Mutating an antibody against a Paenibacillus immunity protein

A surface rich in aspartate and glutamate is costly to cover, because each buried carboxylate gives up water and needs another partner. The site considered here mixed such acids with exposed aromatic rings and an arginine, spread over strands and loops. It belonged to an immunity protein 63 domain-containing protein from Paenibacillus.

The target sequence, possibly a single domain of that protein, was: MSEQKSEIEAVITPLGYLYGRDAIYVDKLYYGLGRRMTLAGEFNGALASKSESDDFVMYTLRFEGVFYFNMVELDLYSDQLPPGQSDIKSNWLEYRQSPLLERAQQNQELKELRHFILFTYDDVFEIACQRYELELHPNKSNAE

The starting antibody Fv had these heavy-chain and light-chain variable domains: VH: QVQLQESGPGLVKPSQTLSLTCSFSGFSLNTRGVGVGWIRQPSGKGLEWLAYIDFRGKAFYNPSLKSRLTISKDTSKNQVSLKITSVTAADTAVYFCARLARHSLDYWGQGTLVTVSS VL: DIQMTQSTSSLSASVGDRVTITCRASQRVGRVLAWYQQKPGKAVKLLIYYASKLHSGVPSRFSGSGSGTDYTLTISSLQQEDFATYFCQQGFEDPLTFGQGTKLEIK

This is the structural model for those sequences.
């Protein structure tokens, strides 16, 4: 077992930090050729630290250069966050250090890999990728 | 207008199964983030959450009672049902159903008293 | 389970008073905290959700605040109709749990 500690920190979005059981919903998951993966769904504006509205906000989250993906149903997930860092008030976290990143640093082709964990309403996603793009699709209508 | 109403047997004998029905109107249980939950209140005591069922039909139960609880929905009838098996006098309470939104119970029924007695 | 504690079971006040009711969680609840009003013979009413957001139709004299483990409900100018029992509830994790209630009695 590696002696290296895992360090983790929150990912900030344009809506700020998203925190709470119903903060992030995933409606669609796509995996495509070229190591691409897309999550699409809704963020709960009421649980976003910088949102101007309580409304749900549609999003598309695209990961590129995906080399690791794991999904586990939320009720089956055991807490594996680093000791003393479970207090972070965000559902979307990034490892600064992890055993996965340590192994990746030993391969020059993977030295820029990033390692995320994302807590959603139904599932916990763990993703190692080279980059991501988050696009928000705010509702322009005043109707529900 | 959102409305919920509980119906139940009033009196149940020990060891039997208590069946409760929540009839609701003014909202759809298919709306994201919406659910229906059951809460009970013994006379002179606090509120105890029992279960809820969400817009996808996923059930969530109070772990202390999970082995005895079953929650289900019938979206065609706008109804949510709760069953409690093997009842005892400790299950005597007023039973409420309520709409769950934003993990808060934003509209409640009037409540129905259930007495467990020999 | 997260225990919700309302240390004051009964509180007396006069019309026009500013009233504060407190609620403490045994661990952090991420502002997923609600306040309810219960009156005899009437349906329970939601007042505040997500710690500080006013539910539709609730008078503006009601407000909520707090974070972490400590939360408060404030009535800025008590009215005759505010005689009731008030409960807090966390929705951060199952089981959903309630405080024991604070009965507000008007002098």
């Amino acid at each position: 077992m590696s002696e290296q500690k895992s360090e983790i920190e929150a990912v900030i979005t344009p809506l700020g930090y998203l925190y709470g059981r119903d903060a992030i919903y995933v409606d669609k998951l796509y995996y495509g050729l070229g190591r691409r993966m897309t999550l699409a769904g809704e963020f709960n504006g009421a649980l976003a630290s910088k949102s101007e509205s309580d409304d749900f906000v549609m999003y598309t989250l695209r990961f590129e250069g995906v080399f690791y993906f794991n999904m586990v149903e939320l009720d089956l997930y055991s807490d594996q966050l680093p000791p003393g860092q479970s207090d972070i008030k965000s559902n979307w976290l990034e490892y600064r250090q992890s055993p996965l990143l340590e192994r990746a640093q030993q391969n020059q082709e993977l030295k820029e890999l990033r390692h995320f964990i994302l807590f959603t309403y139904d599932d916990v996603f763990e993703i190692a990728c080279q980059r991501y793009e988050l696009e928000l699709h705010p509702n322009k209508s005043n109707a529900e | 207008q959102v409305q919920l109403q509980e119906s139940g047997p009033g009196l149940v004998k020990p060891s039997q199964t208590l069946s409760l029905t929540c009839s609701f109107s003014g909202f759809s249980l298919n709306t994201r983030g919406v659910g229906v939950g059951w809460i009970r209140q013994p006379s002179g005591k606090g509120l105890e959450w029992l279960a809820y069922i969400d817009f996808r039909g996923k059930a969530f139960y109070n772990p202390s009672l999970k082995s005895r609880l079953t929650i289900s929905k019938d979206t065609s009838k706008n109804q949510v049902s709760l069953k409690i098996t093997s009842v005892t006098a400790a299950d005597t309470a007023v039973y409420f159903c309520a709409r769950l939104a934003r993990h808060s119970l934003d509209y409640w029924g009037q409540g129905t008293l259930v007495t467990v007695s020999s | 389970d997260i225990q919700m504690t309302q240390s004051t079971s009964s509180l007396s006040a006069s019309v026009g008073d500013r009233v504060t009711i407190t609620c403490r969680a045994s661990q952090r609840v991420g502002r997923v905290l609600a306040w309810y009003q219960q009156k005899p013979g009437k349906a329970v009413k939601l007042l505040i959700y997500y710690a500080s957001k006013l539910h539709s139709g609730v008078p503006s004299r009601f407000s909520g605040s707090g974070s972490g483990t400590d939360y408060t409900l404030t009535i800025s100018s008590l009215q005759q109709e505010d005689f009731a029992t008030y409960f807090c509830q966390q929705g951060f994790e199952d089981p959903l749990t309630f405080g024991q209630g604070t009965k507000l009695e008007i002098k």

Residues were numbered sequentially along each chain, without an antibody numbering scheme. Every structure and every effect on binding came from computation, and none was measured. Each round mutated the best design so far, called the template. The first template was the starting antibody, which could not be placed reliably on the target.

Round 1 combined heavy-chain R32P in CDR-H1 with D54S in CDR-H2, where neither original residue had assignable contacts. With R32P/D54S in place, predicted binding was weaker than for the template. The variant also lacked a dependable pose, so no contact explained the cost of removing two charges and introducing a proline.

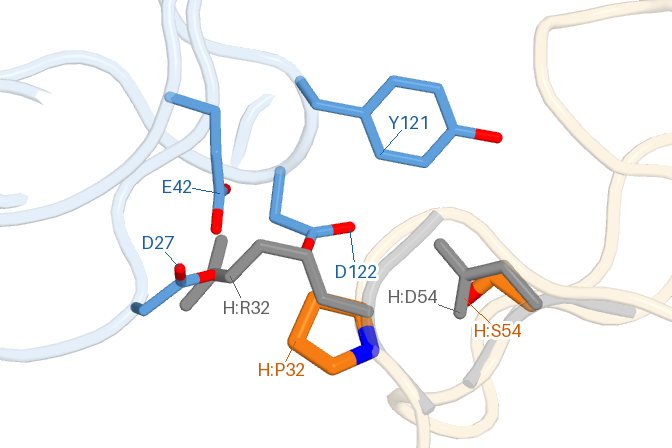
Heavy-chain R32P/D54S near target D27, E42, Y121 and D122, with old side chains gray, new ones orange and target residues blue. Here and below, any dashes link polar atoms that lie close in one sampled model; the text goes by what most predictions agree on, which may be fewer bonds.

Round 2 paired heavy-chain H103Y in CDR-H3 with light-chain Y49H in the framework, exchanging two rings whose partners were unknown. When H103Y/Y49H was modeled, the complex was destabilized. Its geometry stayed uncertain, and the two effects could not be separated.

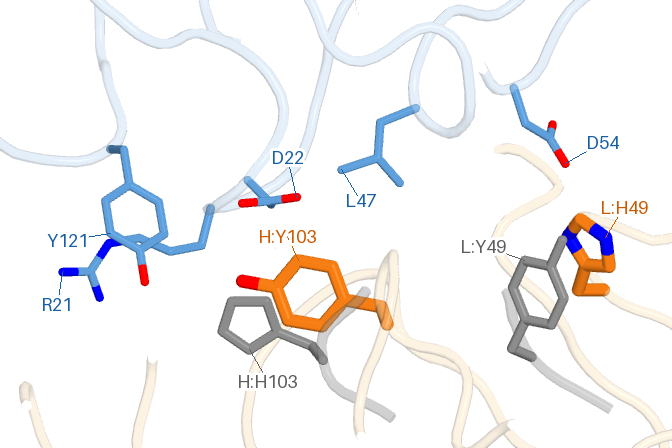
Heavy-chain H103Y and light-chain Y49H near target R21, D22, L47, D54 and Y121.

Round 3 introduced heavy-chain R56K/K58L at two basic CDR-H2 positions, again without known contacts. Against the template, the pair was predicted to bind more weakly. Losing a positive charge may have been unhelpful against an acidic site, but no reliable structure supported that inference.

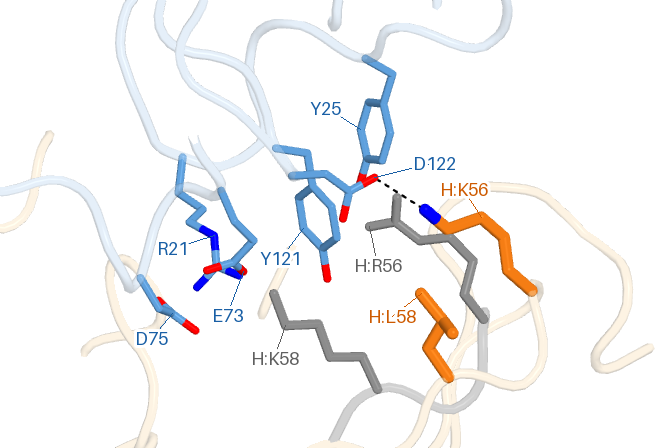
Heavy-chain R56K/K58L near target R21, Y25, E73, D75, Y121 and D122.

Round 4 changed that same lysine alone, to an aromatic residue, through heavy-chain K58Y. The prediction was that this probably impaired binding. No clear pose emerged, and the starting antibody remained the template.

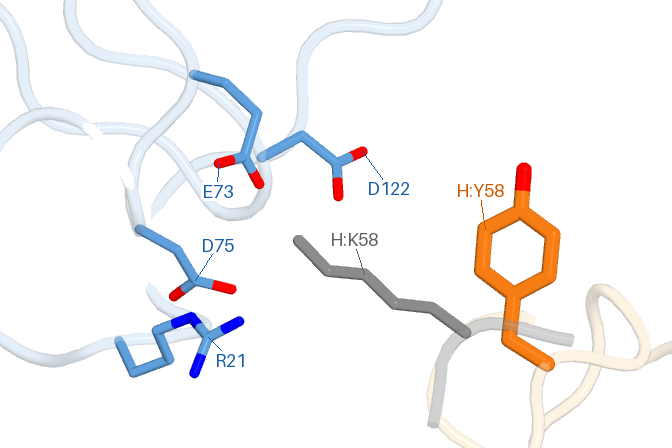
Heavy-chain K58Y near target R21, E73, D75 and D122.

Round 5 joined heavy-chain K58R to light-chain R28Q in CDR-L1, neither position having established partners. Under K58R/R28Q, the computed interaction was favored, and a defined pose appeared. Heavy-chain R58 formed salt bridges with target E73, D75 and D122, lay against L74 and D122, and hydrogen-bonded to the backbone of Y121 and D122. Arginine's broad guanidinium can engage more acceptors than lysine's amine, which may have outweighed the nearby positive charge of target R21. Light-chain Q28 made no persistent contact, although its contribution could not be excluded. Both mutations entered the template.

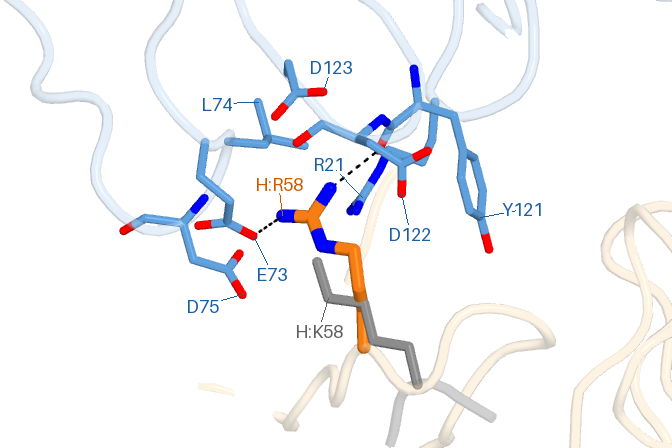
Heavy-chain K58R near target R21, E73, L74, D75, Y121 and D122.

Round 6 tested light-chain V32L/K53R. V32 in CDR-L1 had rested against target L47, while K53 in CDR-L2 had touched target D54 and formed a salt bridge with it. Checked in silico, the pair looked like a downgrade. The pose became uncertain, perhaps because one or both larger side chains fitted poorly.

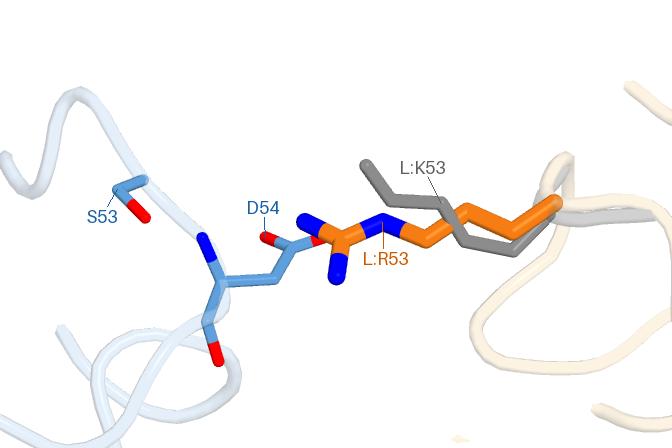
Light-chain K53R, one of the two mutations, near target S53 and D54.

Round 7 isolated light-chain K53R, altering only the partner of target D54. With K53R in place, binding was expected to be weaker than for the template, and the pose was again unresolved. Since the charge was preserved, the position seemed to depend on lysine's size or geometry as well.

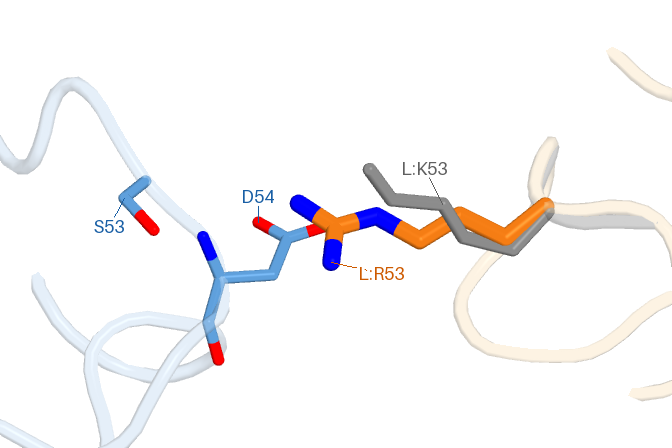
Light-chain K53R near target S53 and D54.

Round 8 made light-chain P95T in CDR-L3, where the proline had no lasting contact with the target. Modeling P95T destabilized the complex and left no trustworthy placement. Contacts did not explain this, though proline's restricted backbone might have helped to shape the loop.

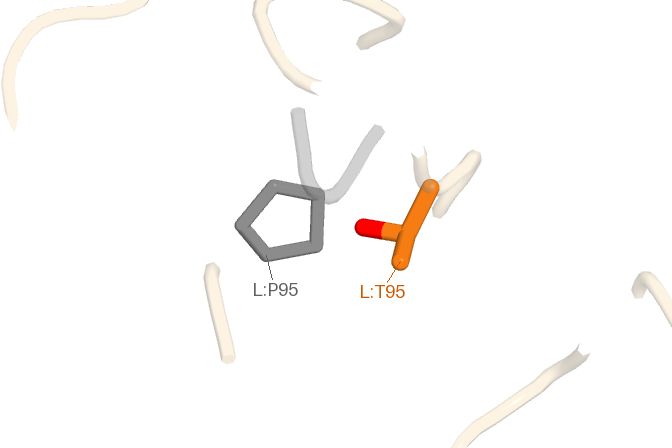
Light-chain P95T, with no target residue close enough to be drawn.

Round 9 added a methyl group to the same loop through light-chain G91A, at another position without a consistent target partner. Relative to the template, G91A came out weaker in the prediction and could not be placed with confidence. The loop may have needed glycine's small size or backbone freedom.

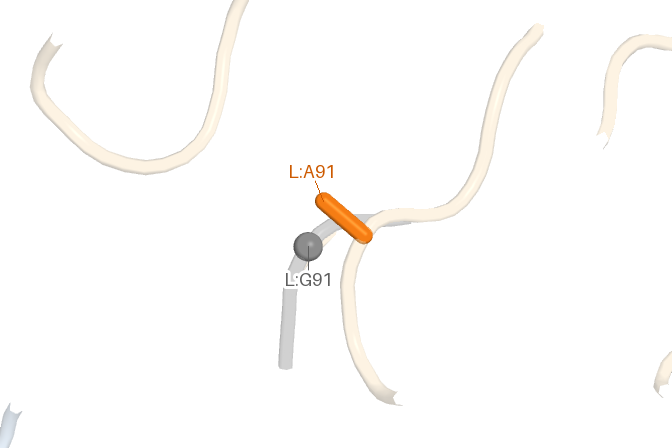
Light-chain G91A, with no target residue close enough to be drawn.

Round 10 combined heavy-chain R56G with light-chain K53F. R56 had formed salt bridges with target D27 and D122, leaned on D122 and hydrogen-bonded to the V26 backbone, while K53 had paired with target D54. By the calculation, R56G/K53F probably impaired binding, and no settled pose remained. Removing the partners of these acids was a plausible cause, with each mutation's share unknown. The round 5 design stayed as the template.

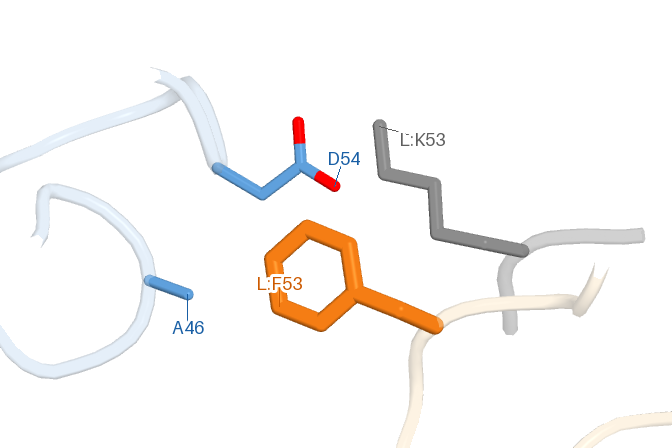
Light-chain K53F, one of the two mutations, near target A46 and D54.

Round 11 brought together heavy-chain R32T and light-chain F92W in CDR-L3. R32 had lain against target Y25 and F56 and formed salt bridges with D27 and E42, while F92 had touched target Y19, G20 and L47. Under R32T/F92W, the predicted interaction was favored, and both mutations were carried forward.

Heavy-chain T32 now sat against target Y25 and E42, and light-chain W92 against target Y19. Elsewhere, heavy-chain D54 stopped packing against target Y121, and heavy-chain R58 lost its salt bridge to target D75 and its hydrogen bond to the D122 backbone. These contacts did not account for the gain. A compact threonine might have been easier to accommodate, or the larger indole might have covered Y19 better, but neither mutation was tested alone.

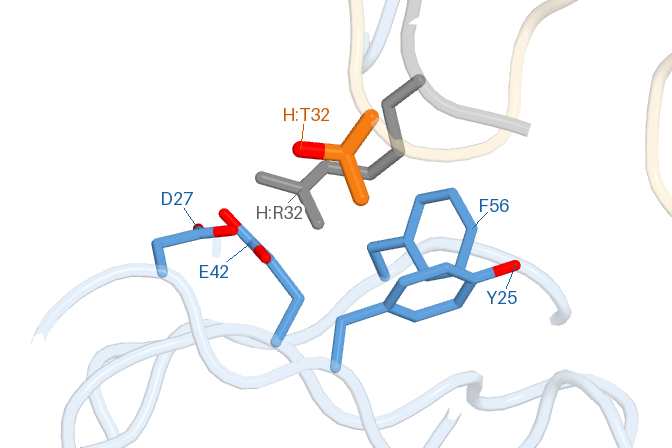
Heavy-chain R32T near target Y25, D27, E42 and F56.

Round 12 coupled the reversion heavy-chain T32R with light-chain K53R, replacing the threonine beside target Y25 and E42 and the lysine paired with target D54. In silico, T32R/K53R looked like a large downgrade, without a dependable pose. K53R had already been harmful alone, whereas R32 had been compatible with a defined complex, so the loss could not be pinned on the reversion.

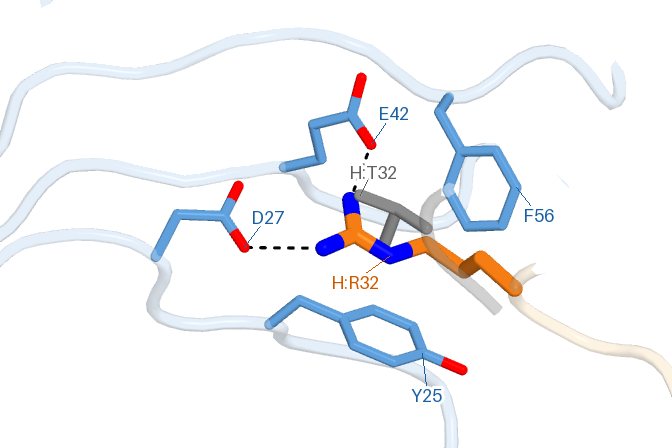
Heavy-chain T32R near target Y25, D27, E42 and F56.

Round 13 tried heavy-chain T32H with light-chain Y50W in CDR-L2. T32 had contacted target Y25 and E42, and Y50 had hydrogen-bonded to target D22 and N44 while covering A46 and L47. With T32H/Y50W in place, computed binding was far weaker than for the template, and the arrangement became unclear. Tryptophan lacks tyrosine's hydroxyl and takes more room, which offered one explanation, although the histidine could also have contributed.

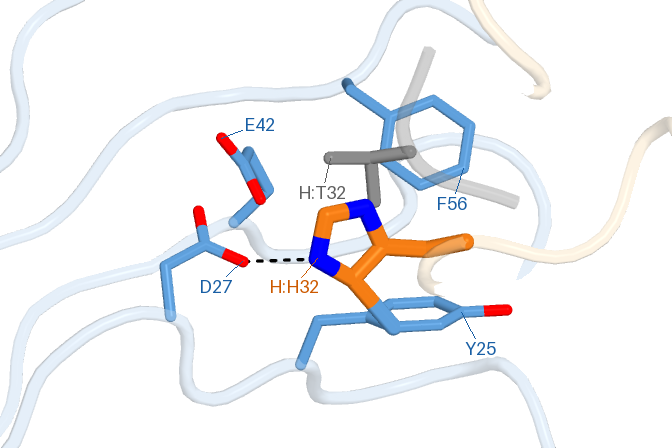
Heavy-chain T32H near target Y25, D27, E42 and F56.

Round 14 paired heavy-chain R102K in CDR-H3 with the reversion light-chain W92F. R102 had only grazed target D22 and D54, and W92 had rested on target Y19. When R102K/W92F was modeled, the complex was greatly destabilized and lost its defined pose. The smaller ring may have been costly, or the arginine may have mattered more than its faint contacts suggested.

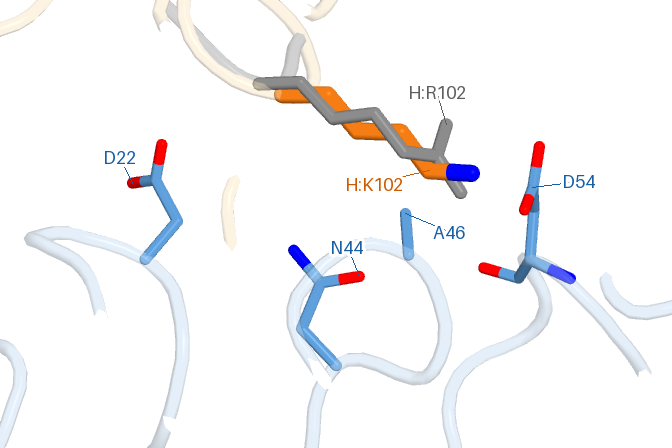
Heavy-chain R102K near target D22, N44, A46 and D54.

Round 15 applied heavy-chain H103Y alone to the template from round 11. H103 had both packed against and hydrogen-bonded to target R21 and D22. Compared with the template, predicted binding was far stronger, and H103Y was kept. Y103 retained the packing and the hydrogen bond to R21, gave up the bond to D22, and reached target Y121. Heavy-chain T32 also gained contact with target F56, and heavy-chain R102 gained a hydrogen bond to target N44. The longer aromatic side chain probably filled this region better and helped its neighbors settle.

The same mutation had been part of the losing pair in round 2. Both its companion and the template differed then, so that result had been a poor guide to its own effect.

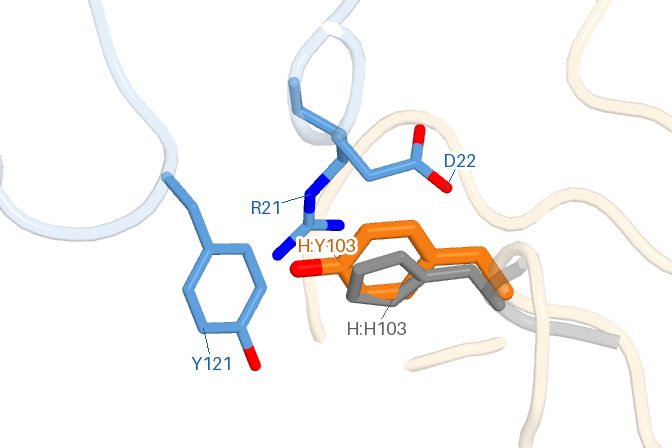
Heavy-chain H103Y near target R21, D22 and Y121.

Round 16 introduced light-chain Y50L/K53Q. Y50 had hydrogen-bonded to target D22 and N44 and lain over A46 and L47, while K53 had touched target A46 and D54 and formed a salt bridge with the latter. The modeling indicated that the pair probably impaired binding severely, with no reliable pose left. Leucine's side chain cannot hydrogen-bond and glutamine carries no charge, so lost polar interactions were a likely cause. Neither mutation was kept.

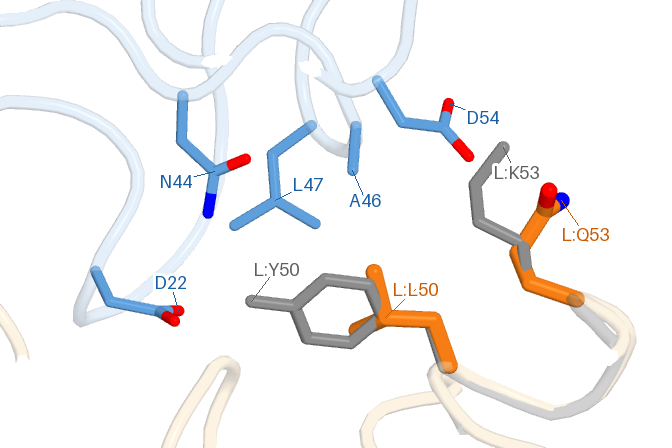
Light-chain Y50L/K53Q near target D22, N44, A46, L47 and D54.

The best design overall came from round 15 and carried heavy-chain R32T/K58R/H103Y and light-chain R28Q/F92W. It was predicted to bind far better than the starting antibody, although confidence in its interface was only moderate.

Its sequences were: VH: QVQLQESGPGLVKPSQTLSLTCSFSGFSLNTTGVGVGWIRQPSGKGLEWLAYIDFRGRAFYNPSLKSRLTISKDTSKNQVSLKITSVTAADTAVYFCARLARYSLDYWGQGTLVTVSS VL: DIQMTQSTSSLSASVGDRVTITCRASQQVGRVLAWYQQKPGKAVKLLIYYASKLHSGVPSRFSGSGSGTDYTLTISSLQQEDFATYFCQQGWEDPLTFGQGTKLEIK

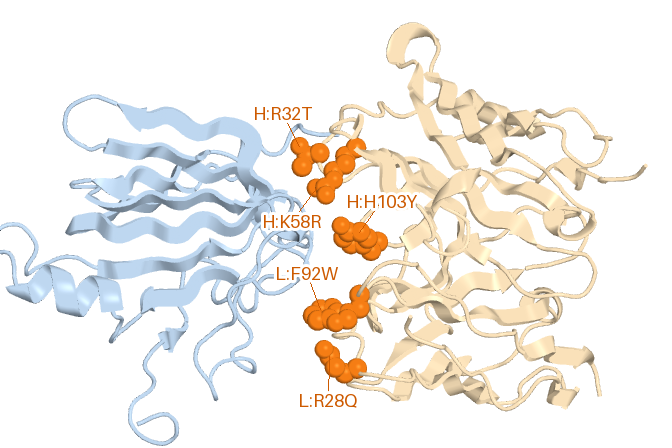
The whole final complex, with the target pale blue, the antibody pale orange and the side chains that differ from the start as orange spheres.

Taken together, the predictions favored particular basic side chains opposite the target's acids: heavy-chain R56 for D27 and D122, heavy-chain R58 for E73, and light-chain K53, specifically a lysine, for D54. They favored tyrosine where packing and hydrogen bonding met, with heavy-chain Y103 against target R21, D22 and Y121, and light-chain Y50 across target D22, N44, A46 and L47. Y103 was the only gain isolated by a single mutation.

The target's aromatic rings were also met by compact heavy-chain T32 at Y25 and F56, heavy-chain F55 at Y25 and Y121, and light-chain W92 at Y19. Polar support came from heavy-chain D54 to target Y121, heavy-chain R102 to target N44 and the D54 backbone, and light-chain Y49 to target D54. Target R21 was held by light-chain D94 and the backbones of light-chain G91 and W92.

The predictions disfavored light-chain K53R, G91A and P95T individually, and also the variants that removed the charge at heavy-chain 56 or 58 or replaced light-chain Y50, although most of that evidence came from pairs. What they favored was precisely placed charge, close aromatic packing and a CDR-L3 that kept its glycine and proline.